Q: The target is a bacterial zinc finger CHC2-type domain-containing protein. The site mixes aromatic side chains on short strands with charged groups and exposed loop backbone, so a binder has to cover greasy surface while satisfying the polar atoms beside it.

The target sequence is: MASFPSAVLDEIRSRLDLVDLVSQFVALRKAGANWKGLCPFHTEKTPSFTVNPAKGIFHCFGCGVGGDAFGFLMRQDRLSFPEAVRALARRAGVDLPEDSGGLRASARGRTSSGGASIPPWRGASTSGTRRRAGTRSSPS

The starting minibinder is: SKKLTVEELFEKVKEKYPEEVKEVEDIIEKAIKRIGGDVEKFADIVEFMLGDEAKEFVKKLIES

Predicted starting complex, target first:
């Protein structure tokens, strides 16, 4: 129960709009079917940061970083993987397994919230909410 | 030369897909500088930015 099932992670990815998530932090401009902007992870003057919503990934052609929504939040908000999973599960309205978090991943409100697909919330936490979640390696 | 360079492949892509490339040309130019002339990585860039059809076009040019 300490790990997240891949099916749960896939459901989170499938429900997220990566463009919406990234645009909270990066000014994105549509470029065909993709989106481009200045990389938030290195300094540059012209865009090299891209979001491919069909693949659910980002990539910066200037500094080489890339990943999915979990990787983006881990880098952007300096979260551990479990922290990023809990934050994005809440945004996506996906219930997590019972041992998964200090935040309630209460998807029931999300499924009944009047047609809005993703409830508004702030992804960034400036309070340094680093929990010792990575030390929850007790499989018992 | 007999084999097309990444820069020559990009010119072919710009000729084939002028409207699509216009929106992403600046990013592809940056990406090209990081791949050291590797035409297979260029094909991957083209797939990411322009899609599978454009990648197949590039792969045919590499193979010809």
């Amino acid at each position: 129960m300490a790990s997240f099932p891949s099916a749960v992670l896939d459901e989170i990815r499938s429900r997220l709009d990566l463009v919406d998530l990234v645009s909270q932090f990066v000014a994105l401009r549509k470029a065909g079917a993709n989106w481009k902007g200045l990389c938030p992870f290195h300094t540059e003057k012209t865009p090299s940061f891209t979001v491919n919503p069909a693949k659910g990934i980002f990539h910066c052609f200037g500094c080489g970083v890339g990943g999915d929504a979990f990787g983006f939040l881990m880098r952007q908000d300096r979260l551990s993987f479990p922290e990023a999973v809990r934050a994005l599960a809440r945004r996506a309205g996906v219930d997590l397994p019972e041992d998964s978090g200090g935040l309630r991943a209460s998807a029931r409100g999300r499924t009944s919230s009047g047609g809005a697909s993703i409830p508004p919330w702030r992804g960034a936490s400036t309070s340094g909410t680093r929990r010792r979640a990575g030390t929850r390696s007790s499989p018992s | 030369s007999k084999k097309l360079t990444v820069e020559e492949l990009f010119e072919k892509v710009k000729e084939k897909y002028p409207e699509e490339v216009k929106e992403v040309e600046d990013i592809i130019e940056k990406a090209i500088k990081r791949i050291g002339g590797d035409v297979e990585k260029f094909a991957d860039i083209v797939e990411f930015m322009l899609g599978d059809e454009a990648k197949e076009f590039v792969k045919k040019l590499i193979e010809s």

How do they meet?

A: Mainly through the binder's third and fourth helices. Binder I27, A31, I45, F48 and M49 gather around target F61, while D26, K30 and R34 make polar contacts nearby. All structures and outcomes here are a model's predictions, plausible but untested by experiment. Each step is compared with the baseline, the best design up to that point.

Q: The first step mutates the binder with M49->L/K59->R. What happens?

A: Predicted binding is improved, and this becomes the baseline. L49 rests on target T50 and F61 as methionine did, while position 59 has no lasting contact either way. The less flexible leucine may fill that spot at a lower entropic cost, but neither mutation is tested alone.

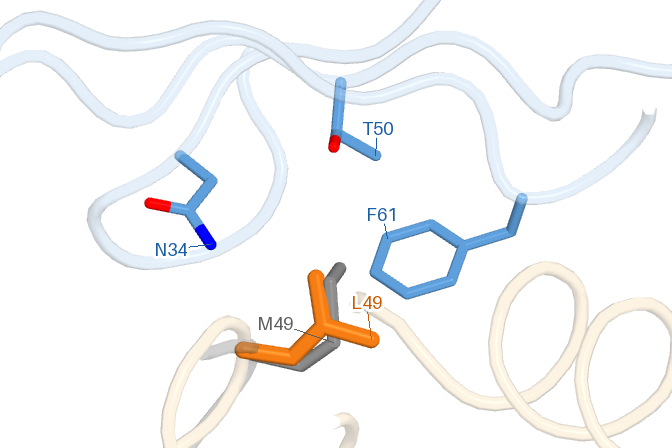
M49->L beside target N34, T50 and F61, with the old side chain gray, the new one orange and target residues blue. Only one of the repeated predictions is pictured each time, with dashes for its possible hydrogen bonds; the description keeps to bonds found in a majority of the models.

Q: What about E23->R/K30->R?

A: It comes out far behind in the prediction, with no reliable placement on the target. Binder E23 lay against target A31, and binder K30 formed a salt bridge with target E44 and hydrogen bonds to T46 and S48. Arginine keeps lysine's charge, but its broad tip may not fit there.

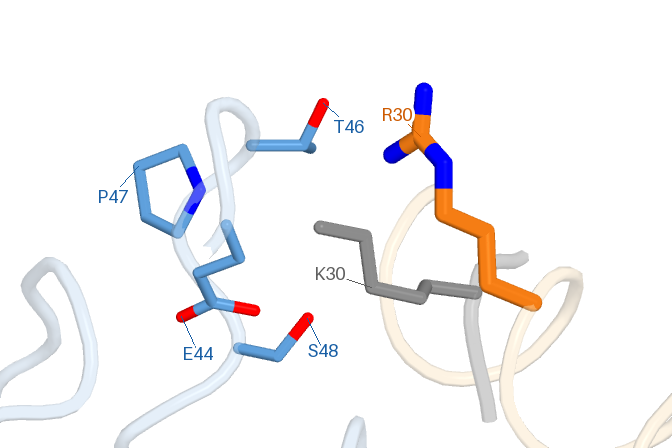
K30->R with target E44, T46, P47 and S48.

Q: And E23->D/V24->M?

A: The calculation favors this pair, and it is carried forward. D23 stays on target A31, trading a hydrogen bond to the G32 backbone for a backbone hydrogen bond with K36. The longer M24 settles against target A31, which valine only grazed, and binder K41 and I45 now reach target W121. Better coverage of nonpolar surface may be the reason.

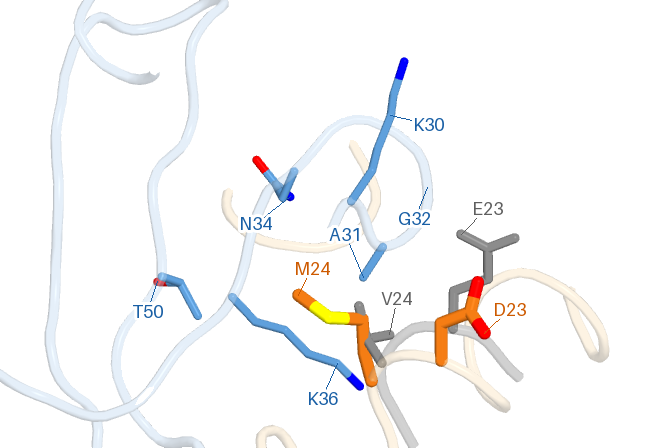
E23->D/V24->M near target A31, G32, N34 and K36.

Q: How does K41->D/D44->L fare?

A: It is expected to be a weaker binder. Both original residues lay on target W121. D41 instead forms a salt bridge with target R122, and L44 touches W121 and R122, but binder I45 leaves target F61. Gains at the edge may not repay a loss at the center.

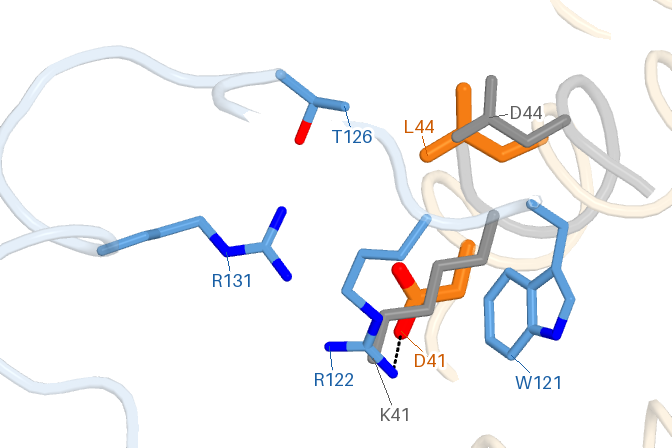
K41->D/D44->L near target W121 and R122.

Q: What does R34->Y/L49->P do?

A: The calculation strongly disfavors it and finds no convincing complex. Binder R34 had hydrogen bonded to target T126 and the G62 backbone, while L49 covered T50 and F61. Proline lacks a backbone NH and could distort the fourth helix.

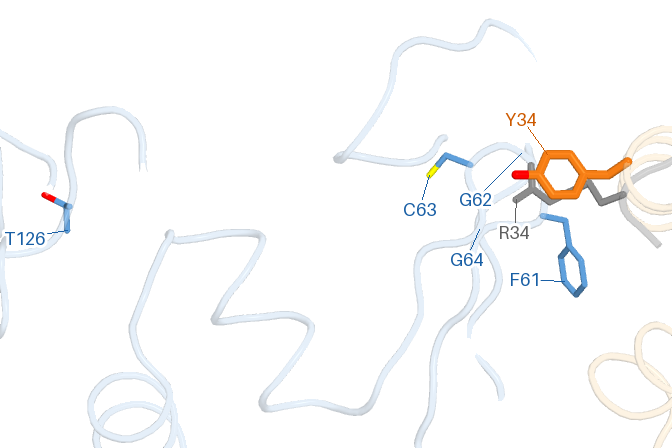
R34->Y with target F61, G62, C63 and T126.

Q: And D23->L/R34->Q/L49->G?

A: Predicted binding is greatly reduced, and the binder's position becomes uncertain. The mutations affect residues that held target A31, the G62 loop and the T50 and F61 surface. Glycine leaves no side chain to cover that surface, though the blame cannot be divided.

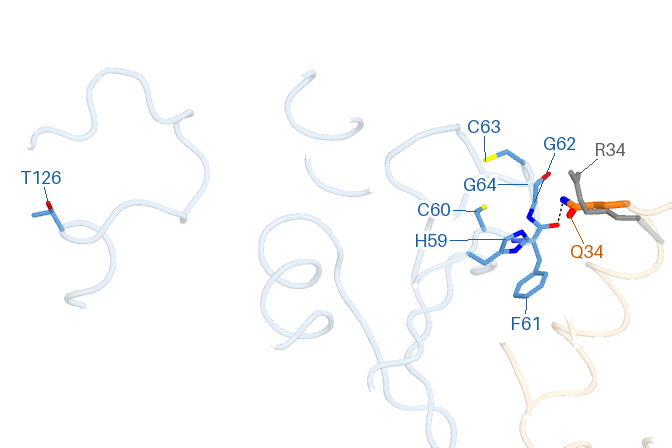
R34->Q beside target F61, G62, C63 and T126.

Q: What comes of I27->V/E40->L/D44->E?

A: This comes out ahead in the prediction and is the new baseline. V27 keeps target K36, T50 and F61 but gives up P47 and S48. Binder E44 remains on target W121, and position 40 stays off the interface. Binder D26 regains a salt bridge with target K36, although K30 loses some hydrogen bonds and K41 leaves W121. The smaller valine may let the helix seat differently.

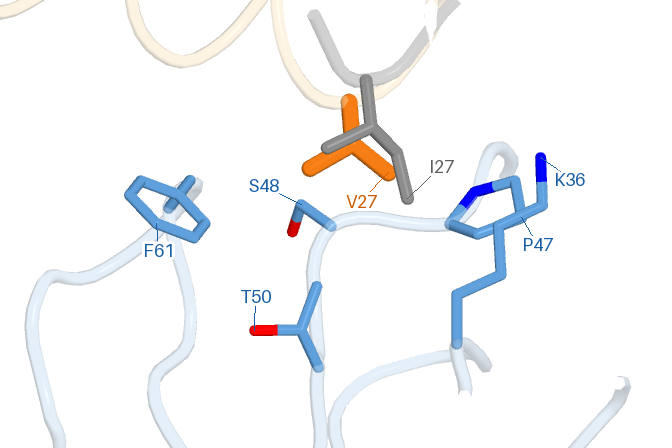
I27->V among target K36, P47, S48, T50 and F61.

Q: Next is A31->Y/E44->M, both on the binder.

A: Predicted binding is reduced. Y31 touches target F61 just as alanine did, so its bulk finds no new partner. M44 loses the contact with target W121, and binder F48 loses both W121 and a backbone hydrogen bond to target N34, suggesting that the fourth helix sits less well.

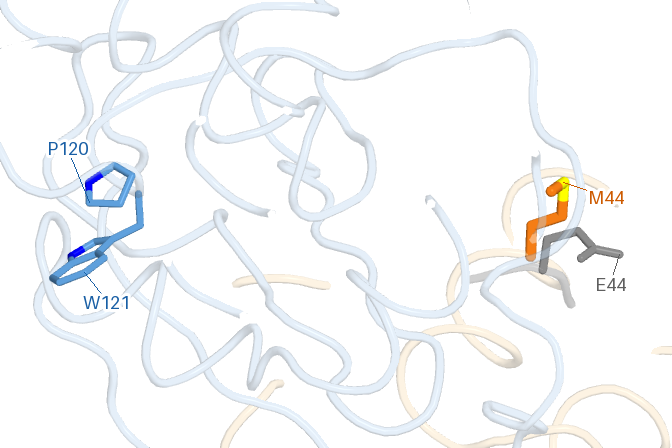
Binder E44->M near target P120 and W121.

Q: How about D23->N/I35->V?

A: It falls far behind in the prediction. N23 keeps aspartate's contacts with target A31 and K36, and position 35 has no stable contact before or after. The contacts do not explain the drop, though lost charge or altered packing within the binder could matter.

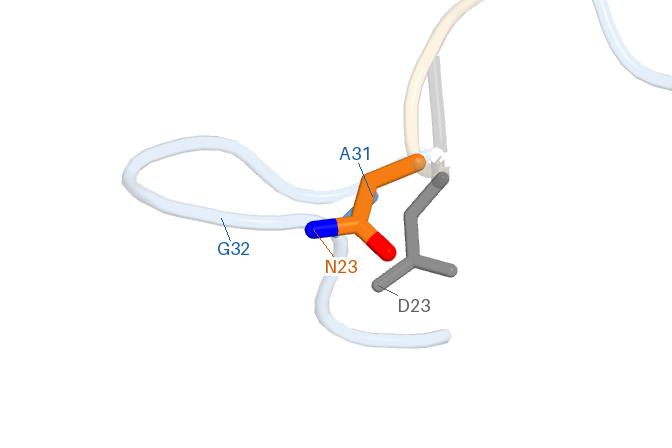
D23->N beside target A31 and G32.

Q: And R34->Y/E47->P?

A: It is disfavored by the calculation. Y34 lies on target H59, F61 and G64, but arginine's hydrogen bonds to the F61 and G62 backbone are gone. The proline also removes binder E47's salt bridge with target K55. Since tyrosine can dock here, proline at 49 may have been the greater problem in its earlier pairing.

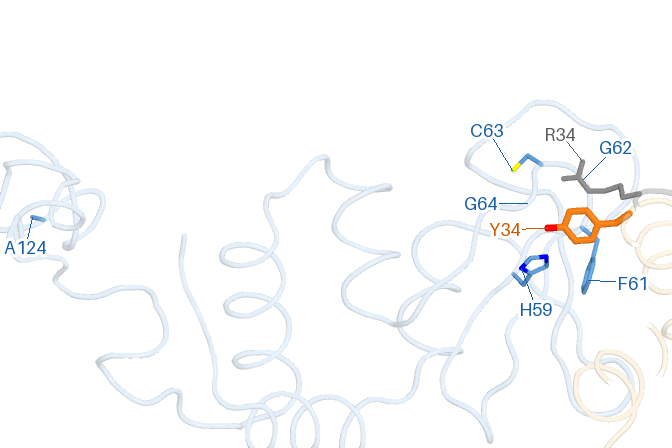
R34->Y with target H59, F61, G62 and G64.

Q: What happens with D38->N/K41->A?

A: This is expected to be a stronger binder, and both mutations are kept. Neither position holds a steady contact with the target, before or after, so the interface offers no explanation. Alanine's preference for helices is one possibility.

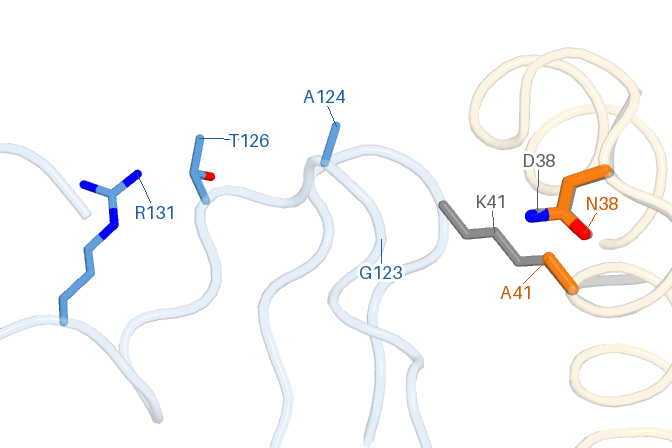
D38->N/K41->A with target G123, A124, T126 and R131.

Q: What about I45->M/D52->P?

A: Predicted binding drops sharply. M45 still touches target F61 and position 52 stays clear of the target, while binder F48 loses W121 and L49 gains a backbone hydrogen bond to target N34. These modest changes hardly account for it; proline may disturb the binder's fifth helix.

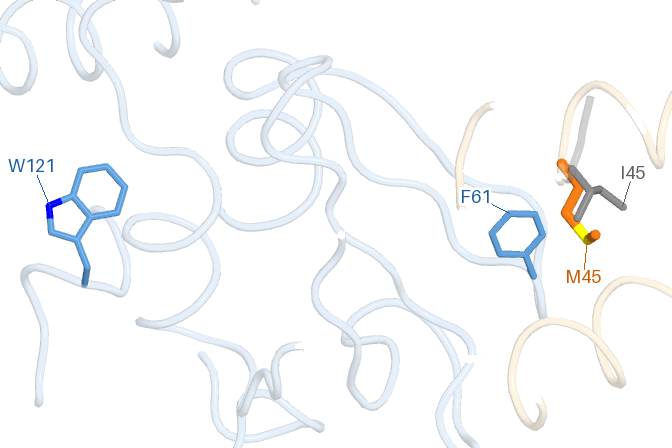
I45->M beside target F61 and W121.

Q: And I45->K/L49->M?

A: The pair is heavily disfavored by the calculation, which yields no dependable binding mode. Both positions had covered target F61. The starting design docks with methionine at 49, so suspicion falls on lysine, whose charge would be costly to bury.

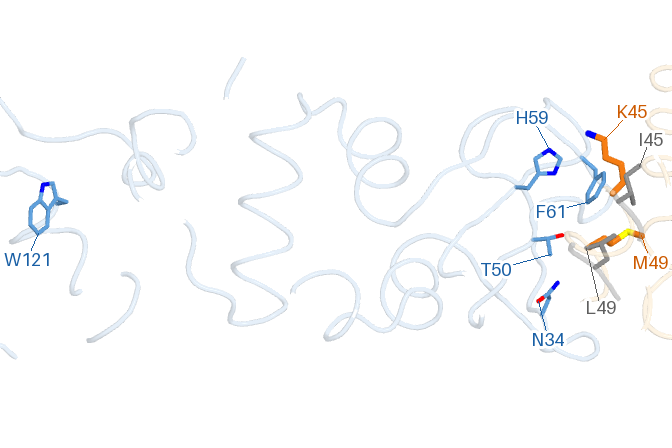
I45->K/L49->M near target T50, H59, F61 and W121.

Q: How does D26->Q/E44->W turn out?

A: It comes out behind in the prediction. Neutral Q26 loses the salt bridge with target K36. Where binder E44 only brushed target P119 and W121, tryptophan lies on H59, F61 and P120. The binder shifts, however, and V27 leaves target K36 and T50, so the new packing appears to come at the expense of the old.

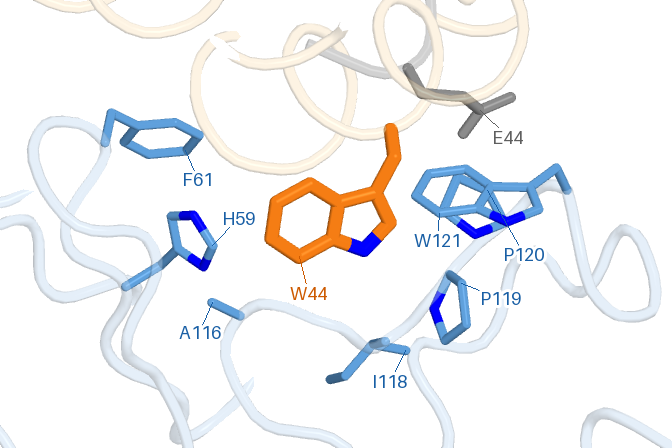
Binder E44->W with target H59, F61, P120 and W121.

Q: What of R34->A/E47->D?

A: It is expected to be a much weaker binder. D47 preserves the salt bridge with target K55. A34 merely skims target F61, abandoning arginine's packing and backbone hydrogen bonds at G62 and C63. That loss is the likelier cause, since arginine's long, charged side chain suits exposed carbonyls.

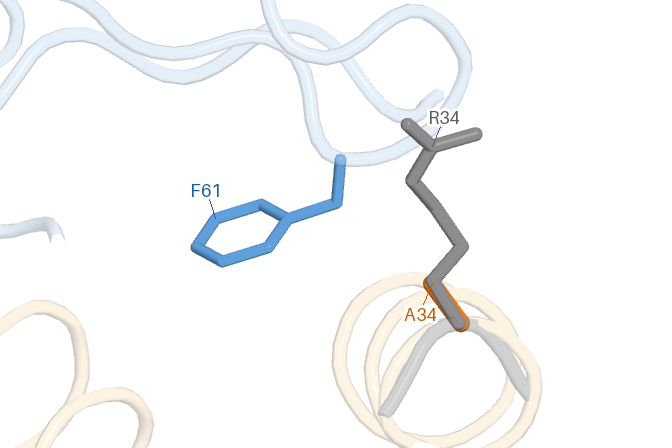
R34->A near target F61, with the old binder laid onto the new pose.

Q: And R34->D/F48->I?

A: This lands far behind in the prediction, without a credible docked structure. Aspartate cannot donate arginine's hydrogen bonds. Binder F48 had spanned target N52, K55, I57, H59, F61 and W121, a patch that isoleucine probably cannot cover as a flat ring does.

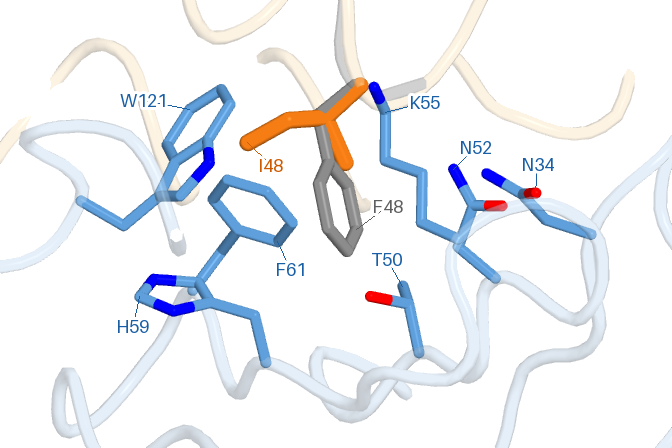
F48->I near target N52, K55, H59, F61 and W121, with the variant laid onto the earlier design's pose.

Q: What does K30->L/I45->N give?

A: Predicted binding is severely reduced, and no clear pose emerges. Leucine cannot replace binder K30's bonds to target E44 and T46, while asparagine puts a polar group where I45 met target F61. Either mismatch could be responsible.

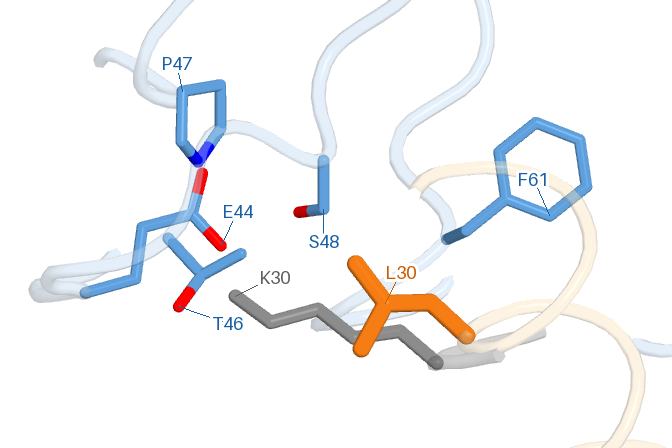
K30->L with target E44, T46, P47 and S48.

Q: How about K30->W/R34->E?

A: The calculation strongly disfavors it. The binder moves, with W30 on target S48, F61 and G62, and E34 hydrogen bonding to target H59 and W121. These contacts apparently cannot replace the original links to target E44, T46, G62 and C63.

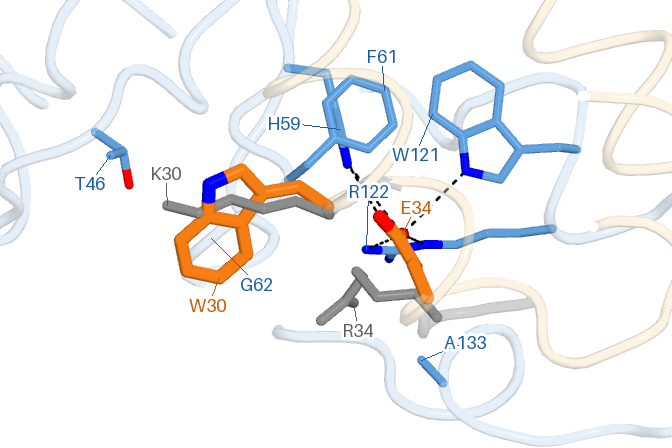
K30->W/R34->E near target T46, H59, F61, G62 and W121, with the old binder laid onto the new pose.

Q: And D26->W/V27->Y?

A: A far weaker binder is expected, with no trustworthy placement. D26 had paired with target K36, and V27 fitted among K36, T50 and F61. The mutations remove the charge pair and probably crowd a space that accepts valine or isoleucine.

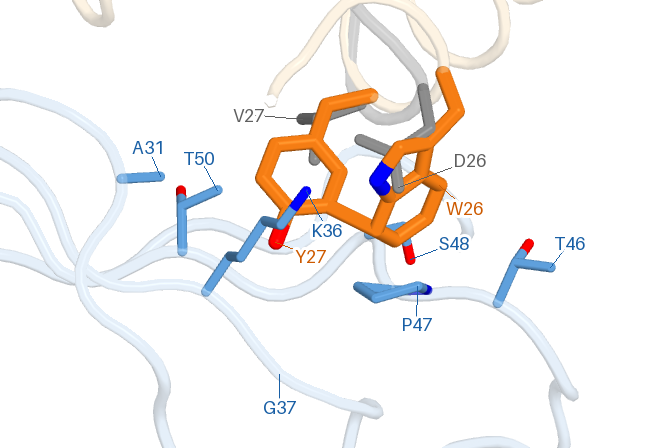
D26->W/V27->Y near target K36, P47, S48 and T50, with the variant laid onto the earlier design's pose.

Q: Which design is best overall?

A: The baseline reached with D38->N/K41->A. It carries E23->D/V24->M/I27->V/D38->N/E40->L/K41->A/D44->E/M49->L/K59->R and comes out far ahead of the start in the prediction, with a confidently modelled interface.

Its sequence is: SKKLTVEELFEKVKEKYPEEVKDMEDVIEKAIKRIGGNVLAFAEIVEFLLGDEAKEFVRKLIES

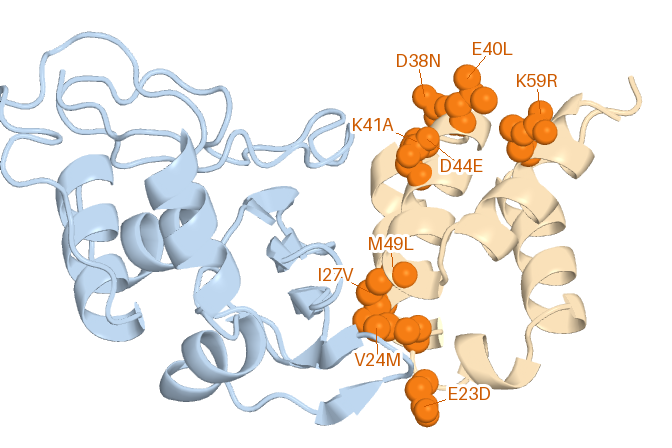
The final complex, with the target pale blue, the binder pale orange and side chains that differ from the start as orange spheres.

Q: What does this target want from a binder?

A: The predictions favor compact nonpolar side chains around target F61, supplied by binder V27, A31, I45 and L49, with the aromatic F48 spread across the neighboring strands and W121. Binder D23 and M24 extend the interface to target A31.

Around that core, they favor lysine at binder position 30 for target E44 and T46, arginine at 34 for the G62 and C63 backbone, and acids at 26 and 47 for target K36 and K55.

They disfavor variants that replace K30 or R34, put polar groups at 45, add large rings at 26, 27, 31 or 44, or introduce proline into the helices. Because the mutations come in groups, these preferences are inferences. New contacts alone are a poor guide, as several disfavored designs gain some while losing established ones.